# Substitutions in an antibody Fv against caspase-10

Target, a sequence from caspase-10 isoform X2 (Amniota): MSSRNQSWIFGPEDNGREKLRRRLLSIDSNLGDLEVQKLKFLCRDFVPHKKLEKASSALDIFDHLINEELLSEEDTFLLAELLYIMKQNSLLRHLGYTKEQVKGLLPTRKQVSPFRL

Starting Fv: VH: DVQLQESGPSLVKPSQTLSLTCSVTGDSISSKLLSWIRKFPGNRLEYMGFVTSRGVTLYNPSLKSRISITRDTSKNQYYLDLNSVTTEDTATYYCANLKKGYWGQGTLVTVSA VL: DIVLTQSPATLSVTPGNSVSLSCRASQSIINNLHWYQQKSHESPRLLIKYSTKSVSGIPSRFSGSGSGTDFTLSINSVETEDFGMYFCQQRISLLPTFGGGTKLEIK

Structure prediction before any mutation:
Amino acid sequence: MSSRNQSWIFGPEDNGREKLRRRLLSIDSNLGDLEVQKLKFLCRDFVPHKKLEKASSALDIFDHLINEELLSEEDTFLLAELLYIMKQNSLLRHLGYTKEQVKGLLPTRKQVSPFRL
Amino acid sequence: DVQLQESGPSLVKPSQTLSLTCSVTGDSISSKLLSWIRKFPGNRLEYMGFVTSRGVTLYNPSLKSRISITRDTSKNQYYLDLNSVTTEDTATYYCANLKKGYWGQGTLVTVSA
Amino acid sequence: DIVLTQSPATLSVTPGNSVSLSCRASQSIINNLHWYQQKSHESPRLLIKYSTKSVSGIPSRFSGSGSGTDFTLSINSVETEDFGMYFCQQRISLLPTFGGGTKLEIK
């Protein structure tokens, strides 16, 4: 039996958004101040400077990526790439990736990535 | 309902710049990441690149030295510039929001002397 | 680069029969595989998203299956309006790629 009908906060049609937010909360809880600063550096071209200055956690940055349609329950590779670059490979499982899958999906030297490697 | 409409010249001479506009109407909140795709004679599709509402771009490496994708947020318009065109750039050009499956009608651009 | 290989290149079918179209990815794309139909002089039309998810307004005779590297679009009881080109597309990374297409034509 599905547990969808047991959501206290979300209805059945909201299951994807609920799942994403729970995964992001779990990821954020494992990112300290140093990791947040690295994330701010990596995202400086995506997120306005004023929002980066005010960001106190990774959640502030994740919310902006969601608003830009660069992050969703179905499309999480941008976050997986960020975590991989930050050497946070243990957190990739929250997005359903292995280290090897992310490495294989990175652009080749001839391709342009929005992140500097 | 969201509508995407490509516009620009249908004929461009070799070595010139191909410039197209994508106008988005109907739902101002739905098109935050806009892509350009082209279809060559023979039905081969090529992804050209995207731009986000903040101006973040990604381009197909095969086009990187020639392509520019930009946005005018005040007009809800997106622009494609492809420099130094040749007859091999003859194609139907589409703007699209791929995640939502919205595509413009397409505009055929022919490159010939 | 993630290469999508569609087969067959052309598929001839008598209306009323069912068909399956194949798309194979050069590496795992998990479920990030999408199917489009494109008829002559029309824009691509999204049929199936994320391998198996239906799209509003698309007839139920269209269905998708597969994960990892091997994906299938099934059309149960092909109708005359179904003839045309079919493309698969992946978007797991930031650079989408398309398959070469399968032409569905009347036998």

The target site included an acidic stretch (Glu68, Glu69, Glu74 and Asp75) and hydrophobic residues from helices and loops, among them Phe46, Leu70, Phe77, Leu78, Leu105 and Phe115. Numbering is sequential along each chain and follows no antibody scheme. Every structure and binding outcome here was computed, and none was measured.

## Round 1

Light-chain Tyr50Lys made the starting design less likely to bind, by the model. In CDR-L2, the tyrosine had lain against target Glu74 and Asp75 and hydrogen-bonded to Asp75. The variant could not be placed reliably, suggesting that a complementary charge was no replacement for the ring and hydroxyl.

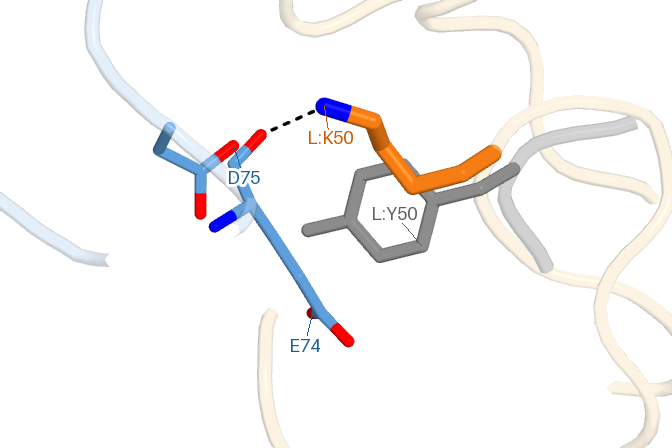
Light-chain Tyr50Lys beside target Glu74 and Asp75, with the old side chain gray, the new one orange and target residues blue. In every panel, a dashed line is a polar contact in that particular model; the discussion ignores those that don't recur across predictions.

## Round 2

Heavy-chain Leu33Arg scored about level with the parent and was not kept. The CDR-H1 leucine had only grazed target Glu68, Glu69 and Leu70, whereas arginine hydrogen-bonded with Glu69. The Fv shifted, gaining a backbone bond from heavy-chain Thr57 to target Arg116 but losing bonds to target Asn67 and Glu68. Gains and losses may have cancelled.

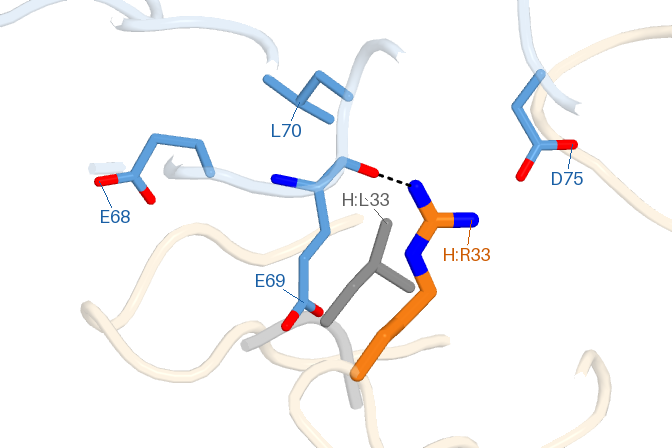
Heavy-chain Leu33Arg with target Glu68, Glu69, Leu70 and Asp75.

## Round 3

Light-chain Ile92Asp was far inferior by the score. This CDR-L3 isoleucine had rested on target Leu105, and no dependable pose emerged without it. Placing a carboxylate against a hydrophobic side chain probably carried a heavy desolvation cost.

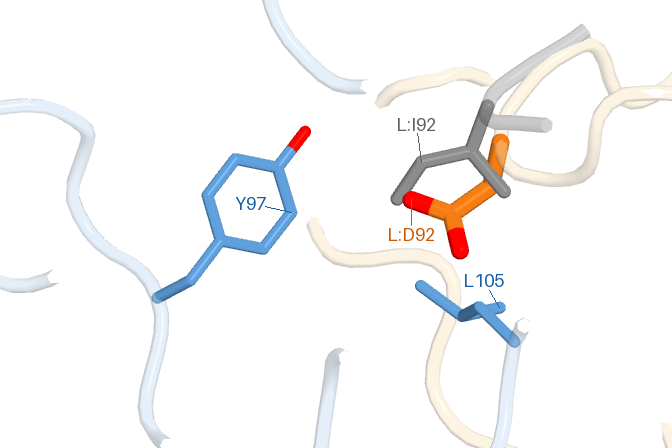
Light-chain Ile92Asp, laid onto the parent's pose, with target Tyr97 and Leu105.

## Round 4

Together, heavy-chain Leu58Trp and light-chain Ser93Asp made binding far less likely, by the model. The leucine had brushed target Val112 and Pro114, and the serine had sat against target Phe77. The variant's placement was uncertain. Added bulk, charge beside an aromatic ring, or both could have been responsible.

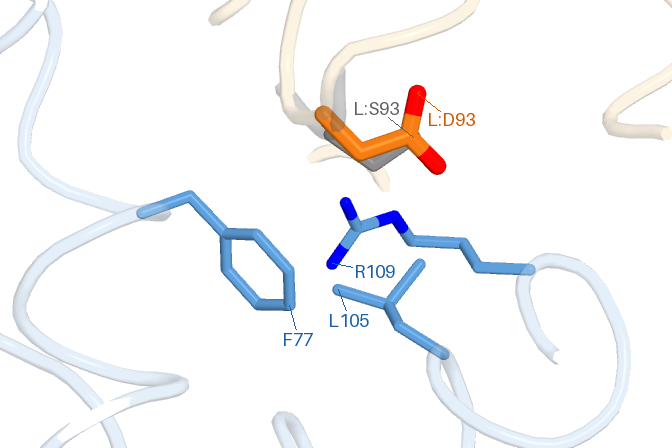
Light-chain Ser93Asp with target Phe77, Leu105 and Arg109.

## Round 5

Pairing heavy-chain Ser30Asn with light-chain Tyr50Arg gave an inferior score. The asparagine scarcely reached target Glu69. The arginine touched target Glu74 but lacked tyrosine's bond to Asp75. Light-chain Asn32 and Arg91 also lost their links to target Asp75, and heavy-chain Lys99 its salt bridge to target Glu74. This pointed toward the tyrosine replacement, although the pair did not isolate it.

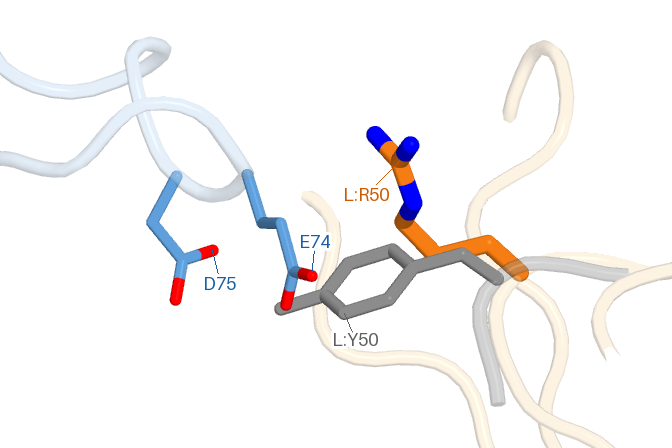
Light-chain Tyr50Arg with target Glu74 and Asp75.

## Round 6

With heavy-chain Val56Ile and light-chain Leu95Thr, the model found binding about as likely as before, and the parent stayed. Isoleucine met target Phe46 just as valine had. Threonine settled against target Val112, where leucine had only skimmed target Gln111, while heavy-chain Lys32 lost its bond to the target Asn67 backbone.

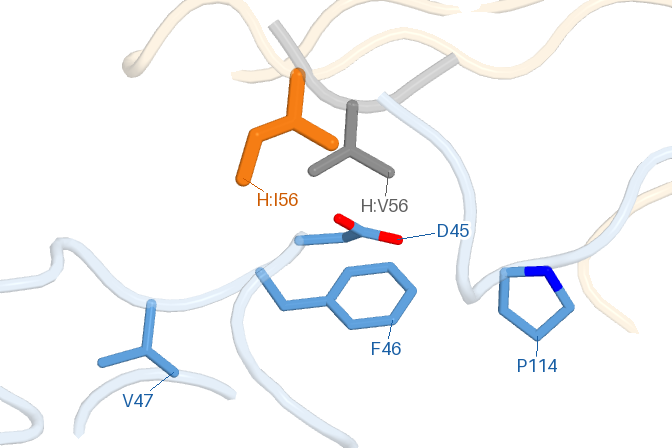
Heavy-chain Val56Ile with target Asp45, Phe46, Val47 and Pro114.

## Round 7

Heavy-chain Ser30Ile left the score essentially unchanged and was not retained. Neither side chain at this CDR-H1 position made lasting contact with the target, which probably explained the indifference.

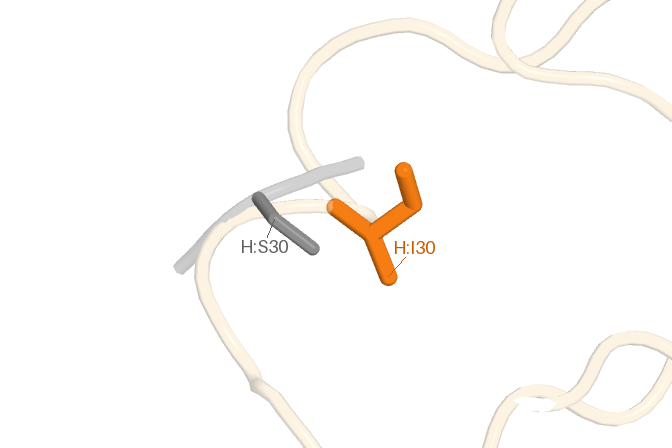
Heavy-chain Ser30Ile, with no target residue near enough to draw.

## Round 8

Heavy-chain Lys32Met was neither superior nor inferior by the score, so lysine remained. It had bonded to the target Asn67 backbone and leaned on target Glu69. Methionine made only glancing contact with Glu69, but heavy-chain Asn97 gained a hydrogen bond to that residue, perhaps compensating.

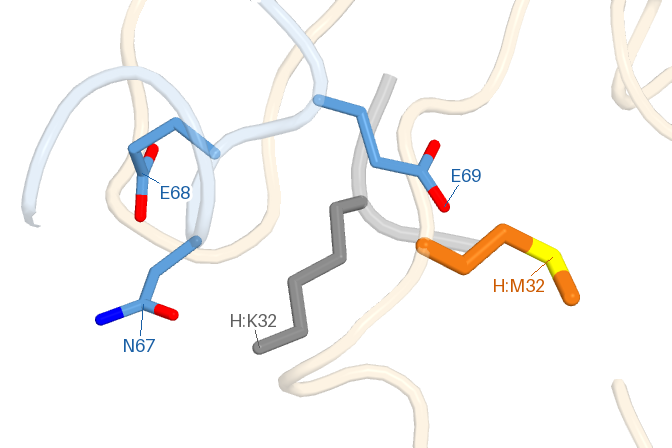
Heavy-chain Lys32Met with target Asn67, Glu68 and Glu69.

## Round 9

Heavy-chain Arg54Ser was more likely to bind, by the model, and became the parent. The CDR-H2 arginine had contacted target Pro48 and Glu68, but its positive charge lay close to target Lys51. Serine kept the backbone hydrogen bond to Glu68 and added one through its hydroxyl. Relief of repulsion plausibly helped.

Hydrophobic contacts also appeared: heavy-chain Val56 with target Phe115, heavy-chain Leu58 with target Pro114, and light-chain Leu94 with target Leu78. Heavy-chain Lys32 lost its bond to target Asn67.

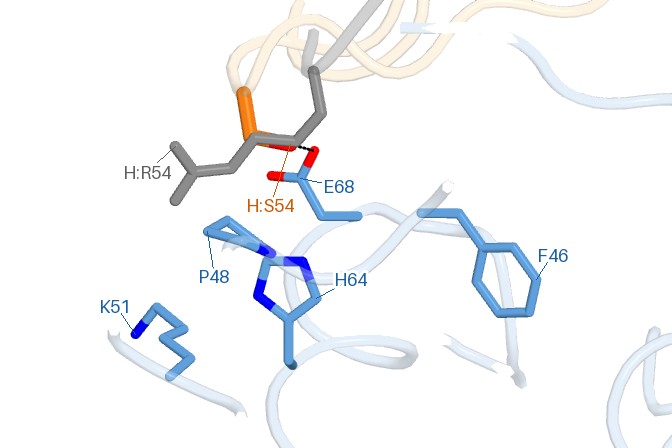
Heavy-chain Arg54Ser with target Pro48, Lys51, His64 and Glu68.

## Round 10

Light-chain Tyr50Phe was inferior to the new parent by the score. The ring still met target Glu74, but without a hydroxyl it could not bond to target Asp75. The pose moved, and heavy-chain Lys99 lost its salt bridge to Glu74. New packing elsewhere apparently did not compensate, suggesting that the hydroxyl helped position the Fv.

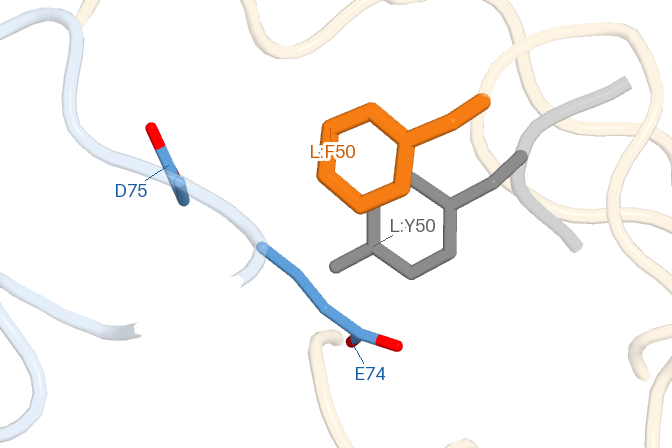
Light-chain Tyr50Phe with target Glu74 and Asp75.

## Round 11

Light-chain Ser28Tyr and Asn32His together made little difference to the modelled likelihood of binding and were dropped. The tyrosine only brushed target Gln101 and Leu105. Histidine gave up asparagine's bond to target Asp75, while heavy-chain Lys64 gained one to the target Ser113 backbone. This particular Asp75 bond therefore seemed replaceable.

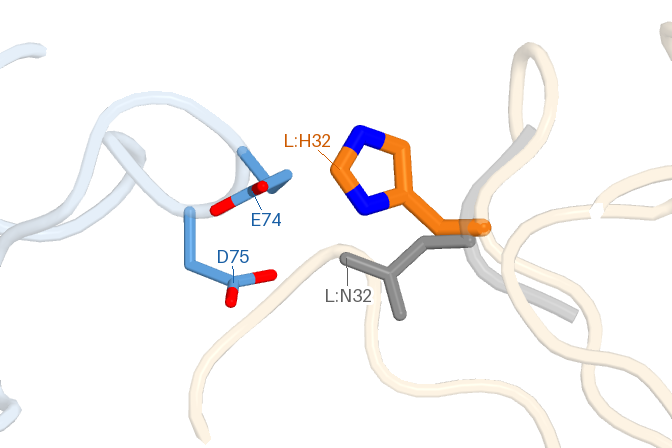
Light-chain Asn32His with target Glu74 and Asp75.

## Round 12

Light-chain Tyr50Trp lowered the likelihood of binding, by the model. Tryptophan covered target Glu74 and Asp75, but its hydrogen bond went to Glu74. Heavy-chain Lys99 lost its salt bridges to both acids, although light-chain Lys49 gained one to target Glu74. None of the four replacements for this tyrosine had shown its bond to target Asp75, a plausible common cause.

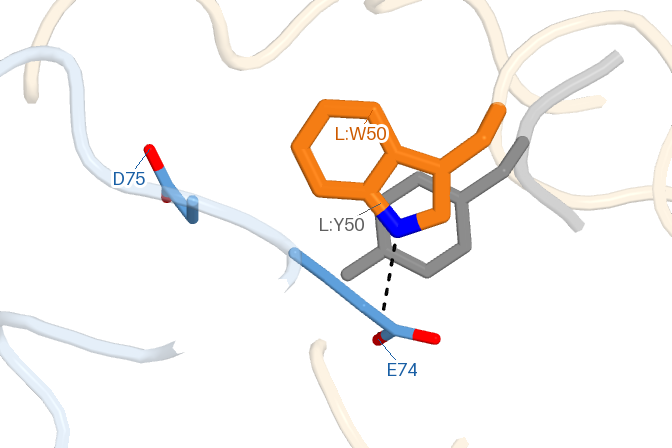
Light-chain Tyr50Trp with target Glu74 and Asp75.

## Round 13

Heavy-chain Phe50Glu produced a greatly inferior score. The CDR-H2 phenylalanine had pressed against target Leu70, whereas glutamate found no steady partner. The Fv shifted, losing heavy-chain contacts with target Ser72, Pro114 and Phe115. The ring probably supported a hydrophobic contact that a charged group could not sustain.

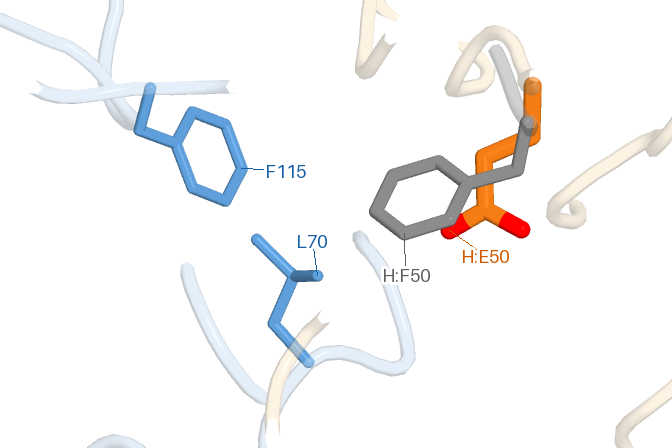
Heavy-chain Phe50Glu with target Leu70 and Phe115.

## Round 14

The combination of heavy-chain Leu33His and Ser53Ile was less likely to bind, by the model. Histidine lay against target Glu69 as leucine had, but isoleucine could not reproduce serine's hydrogen bond to target Glu68. Packing on target Leu78 and Phe115 also diminished. The missing hydroxyl was a plausible cause, though neither substitution was tested alone.

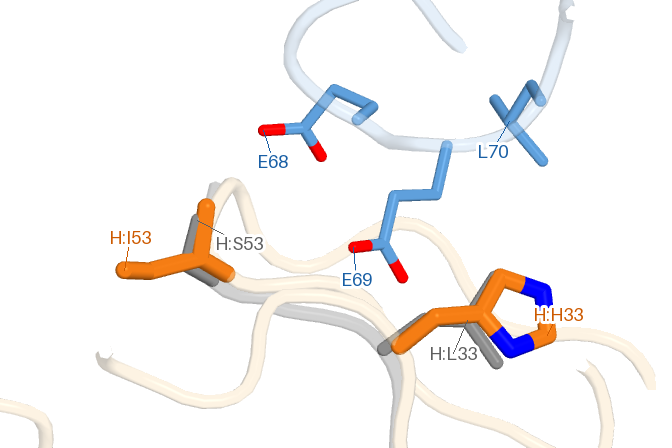
Heavy-chain Leu33His and Ser53Ile with target Glu68, Glu69 and Leu70.

## Round 15

Heavy-chain Lys32Arg with Leu33Arg was superior by the score, and both were carried forward. Each position kept its packing against target Glu69. Heavy-chain Arg32 added hydrogen bonds to target Asn67 and, through its own backbone, Glu69, while heavy-chain Arg33 bonded to the target Glu69 backbone.

Long, positive hydrogen-bond donors plausibly suited this acidic stretch. Leu33Arg alone had been neutral on the earlier parent, so the gain could not be assigned to either arginine.

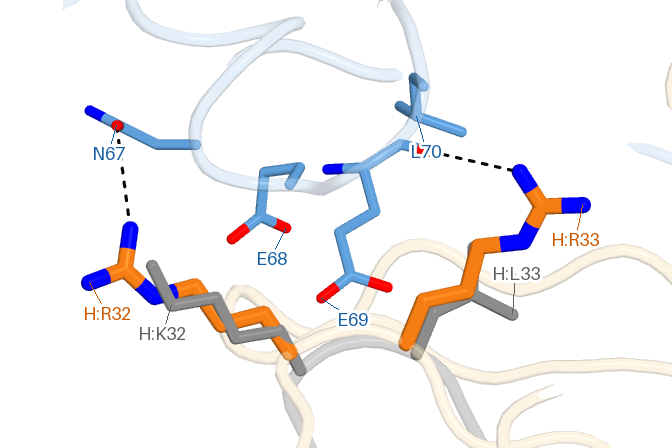
Heavy-chain Lys32Arg and Leu33Arg with target Asn67, Glu68, Glu69 and Leu70.

## Round 16

Heavy-chain Val56Ala made binding more likely, by the model, and joined the parent. Like valine, alanine touched target Phe46, Phe115 and Leu117, while heavy-chain Leu58 lost contact with target Pro114. A smaller side chain may have fitted more easily, but the contacts did not explain the gain.

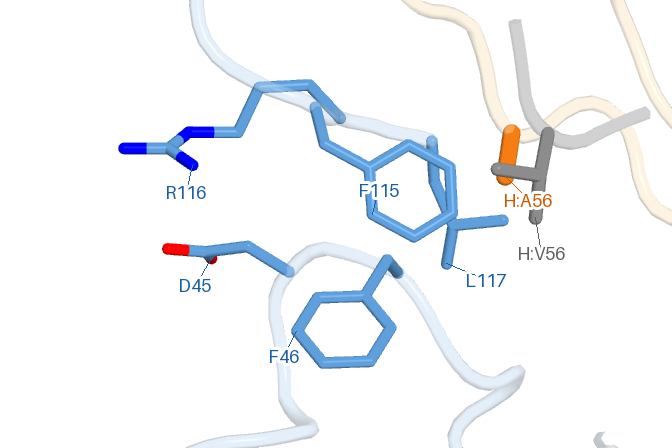
Heavy-chain Val56Ala with target Phe46, Phe115, Arg116 and Leu117.

## Round 17

Light-chain Ser93Arg roughly tied with the parent by the score and was not adopted. Arginine preserved the contact with target Phe77 and bonded to the backbones of target Leu105 and Leu106. Losses may have offset this: heavy-chain Phe50 and Leu58 left target Phe115, and heavy-chain Thr57 lost its backbone pairing with target Arg116.

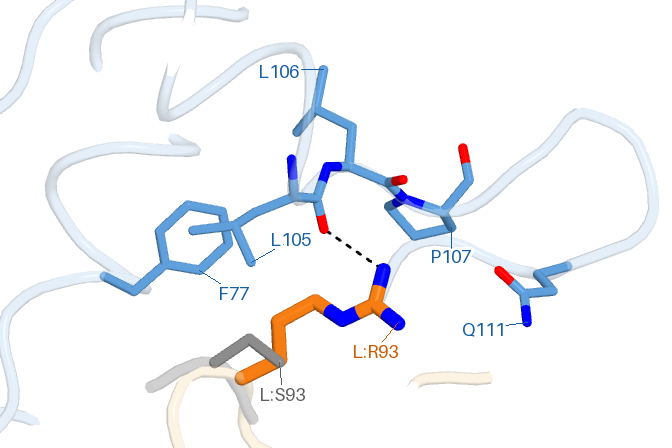
Light-chain Ser93Arg with target Phe77, Leu105 and Leu106.

## The final design

The best design came from round 16 and carried heavy-chain Lys32Arg, Leu33Arg, Arg54Ser and Val56Ala, with the light chain unchanged. By the model, it was far more likely to bind than the start, and its interface was predicted with confidence.

Final Fv: VH: DVQLQESGPSLVKPSQTLSLTCSVTGDSISSRRLSWIRKFPGNRLEYMGFVTSSGATLYNPSLKSRISITRDTSKNQYYLDLNSVTTEDTATYYCANLKKGYWGQGTLVTVSA VL: DIVLTQSPATLSVTPGNSVSLSCRASQSIINNLHWYQQKSHESPRLLIKYSTKSVSGIPSRFSGSGSGTDFTLSINSVETEDFGMYFCQQRISLLPTFGGGTKLEIK

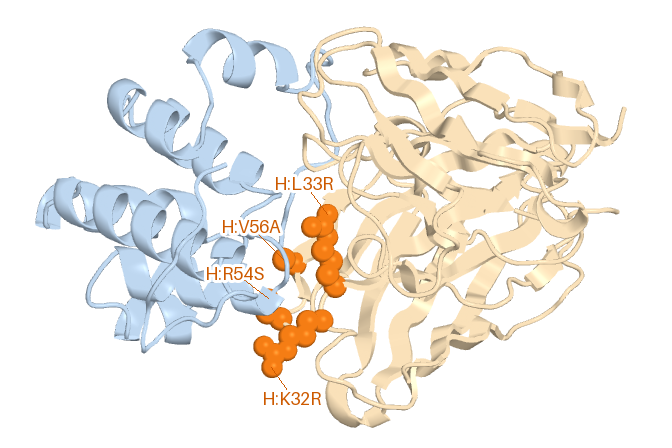
The final complex, with the target pale blue, the binder pale orange and side chains that differ from the start as orange spheres.

## What the predictions favored

Along the target's acidic stretch, the predictions favored well-placed hydrogen-bond donors and positive charges. Heavy-chain Arg32, Arg33, Asn97 and Lys100 gathered around target Glu69, while heavy-chain Lys99 and light-chain Tyr50 engaged target Glu74 and Asp75. That tyrosine was preferred to both basic and both aromatic alternatives. Near target Glu68, small hydroxyl-bearing residues were favored at heavy-chain position 54 and possibly 53.

The hydrophobic surfaces called for nonpolar partners: heavy-chain Phe50 against target Leu70 and Phe115, a compact heavy-chain Ala56 against target Phe46, Phe115 and Leu117, and light-chain Ile92 against target Leu105.

The predictions argued against acidic residues at those hydrophobic contacts, arginine beside target Lys51, and replacing light-chain Tyr50. Extra contacts at one position often brought no predicted benefit when others were lost across the interface.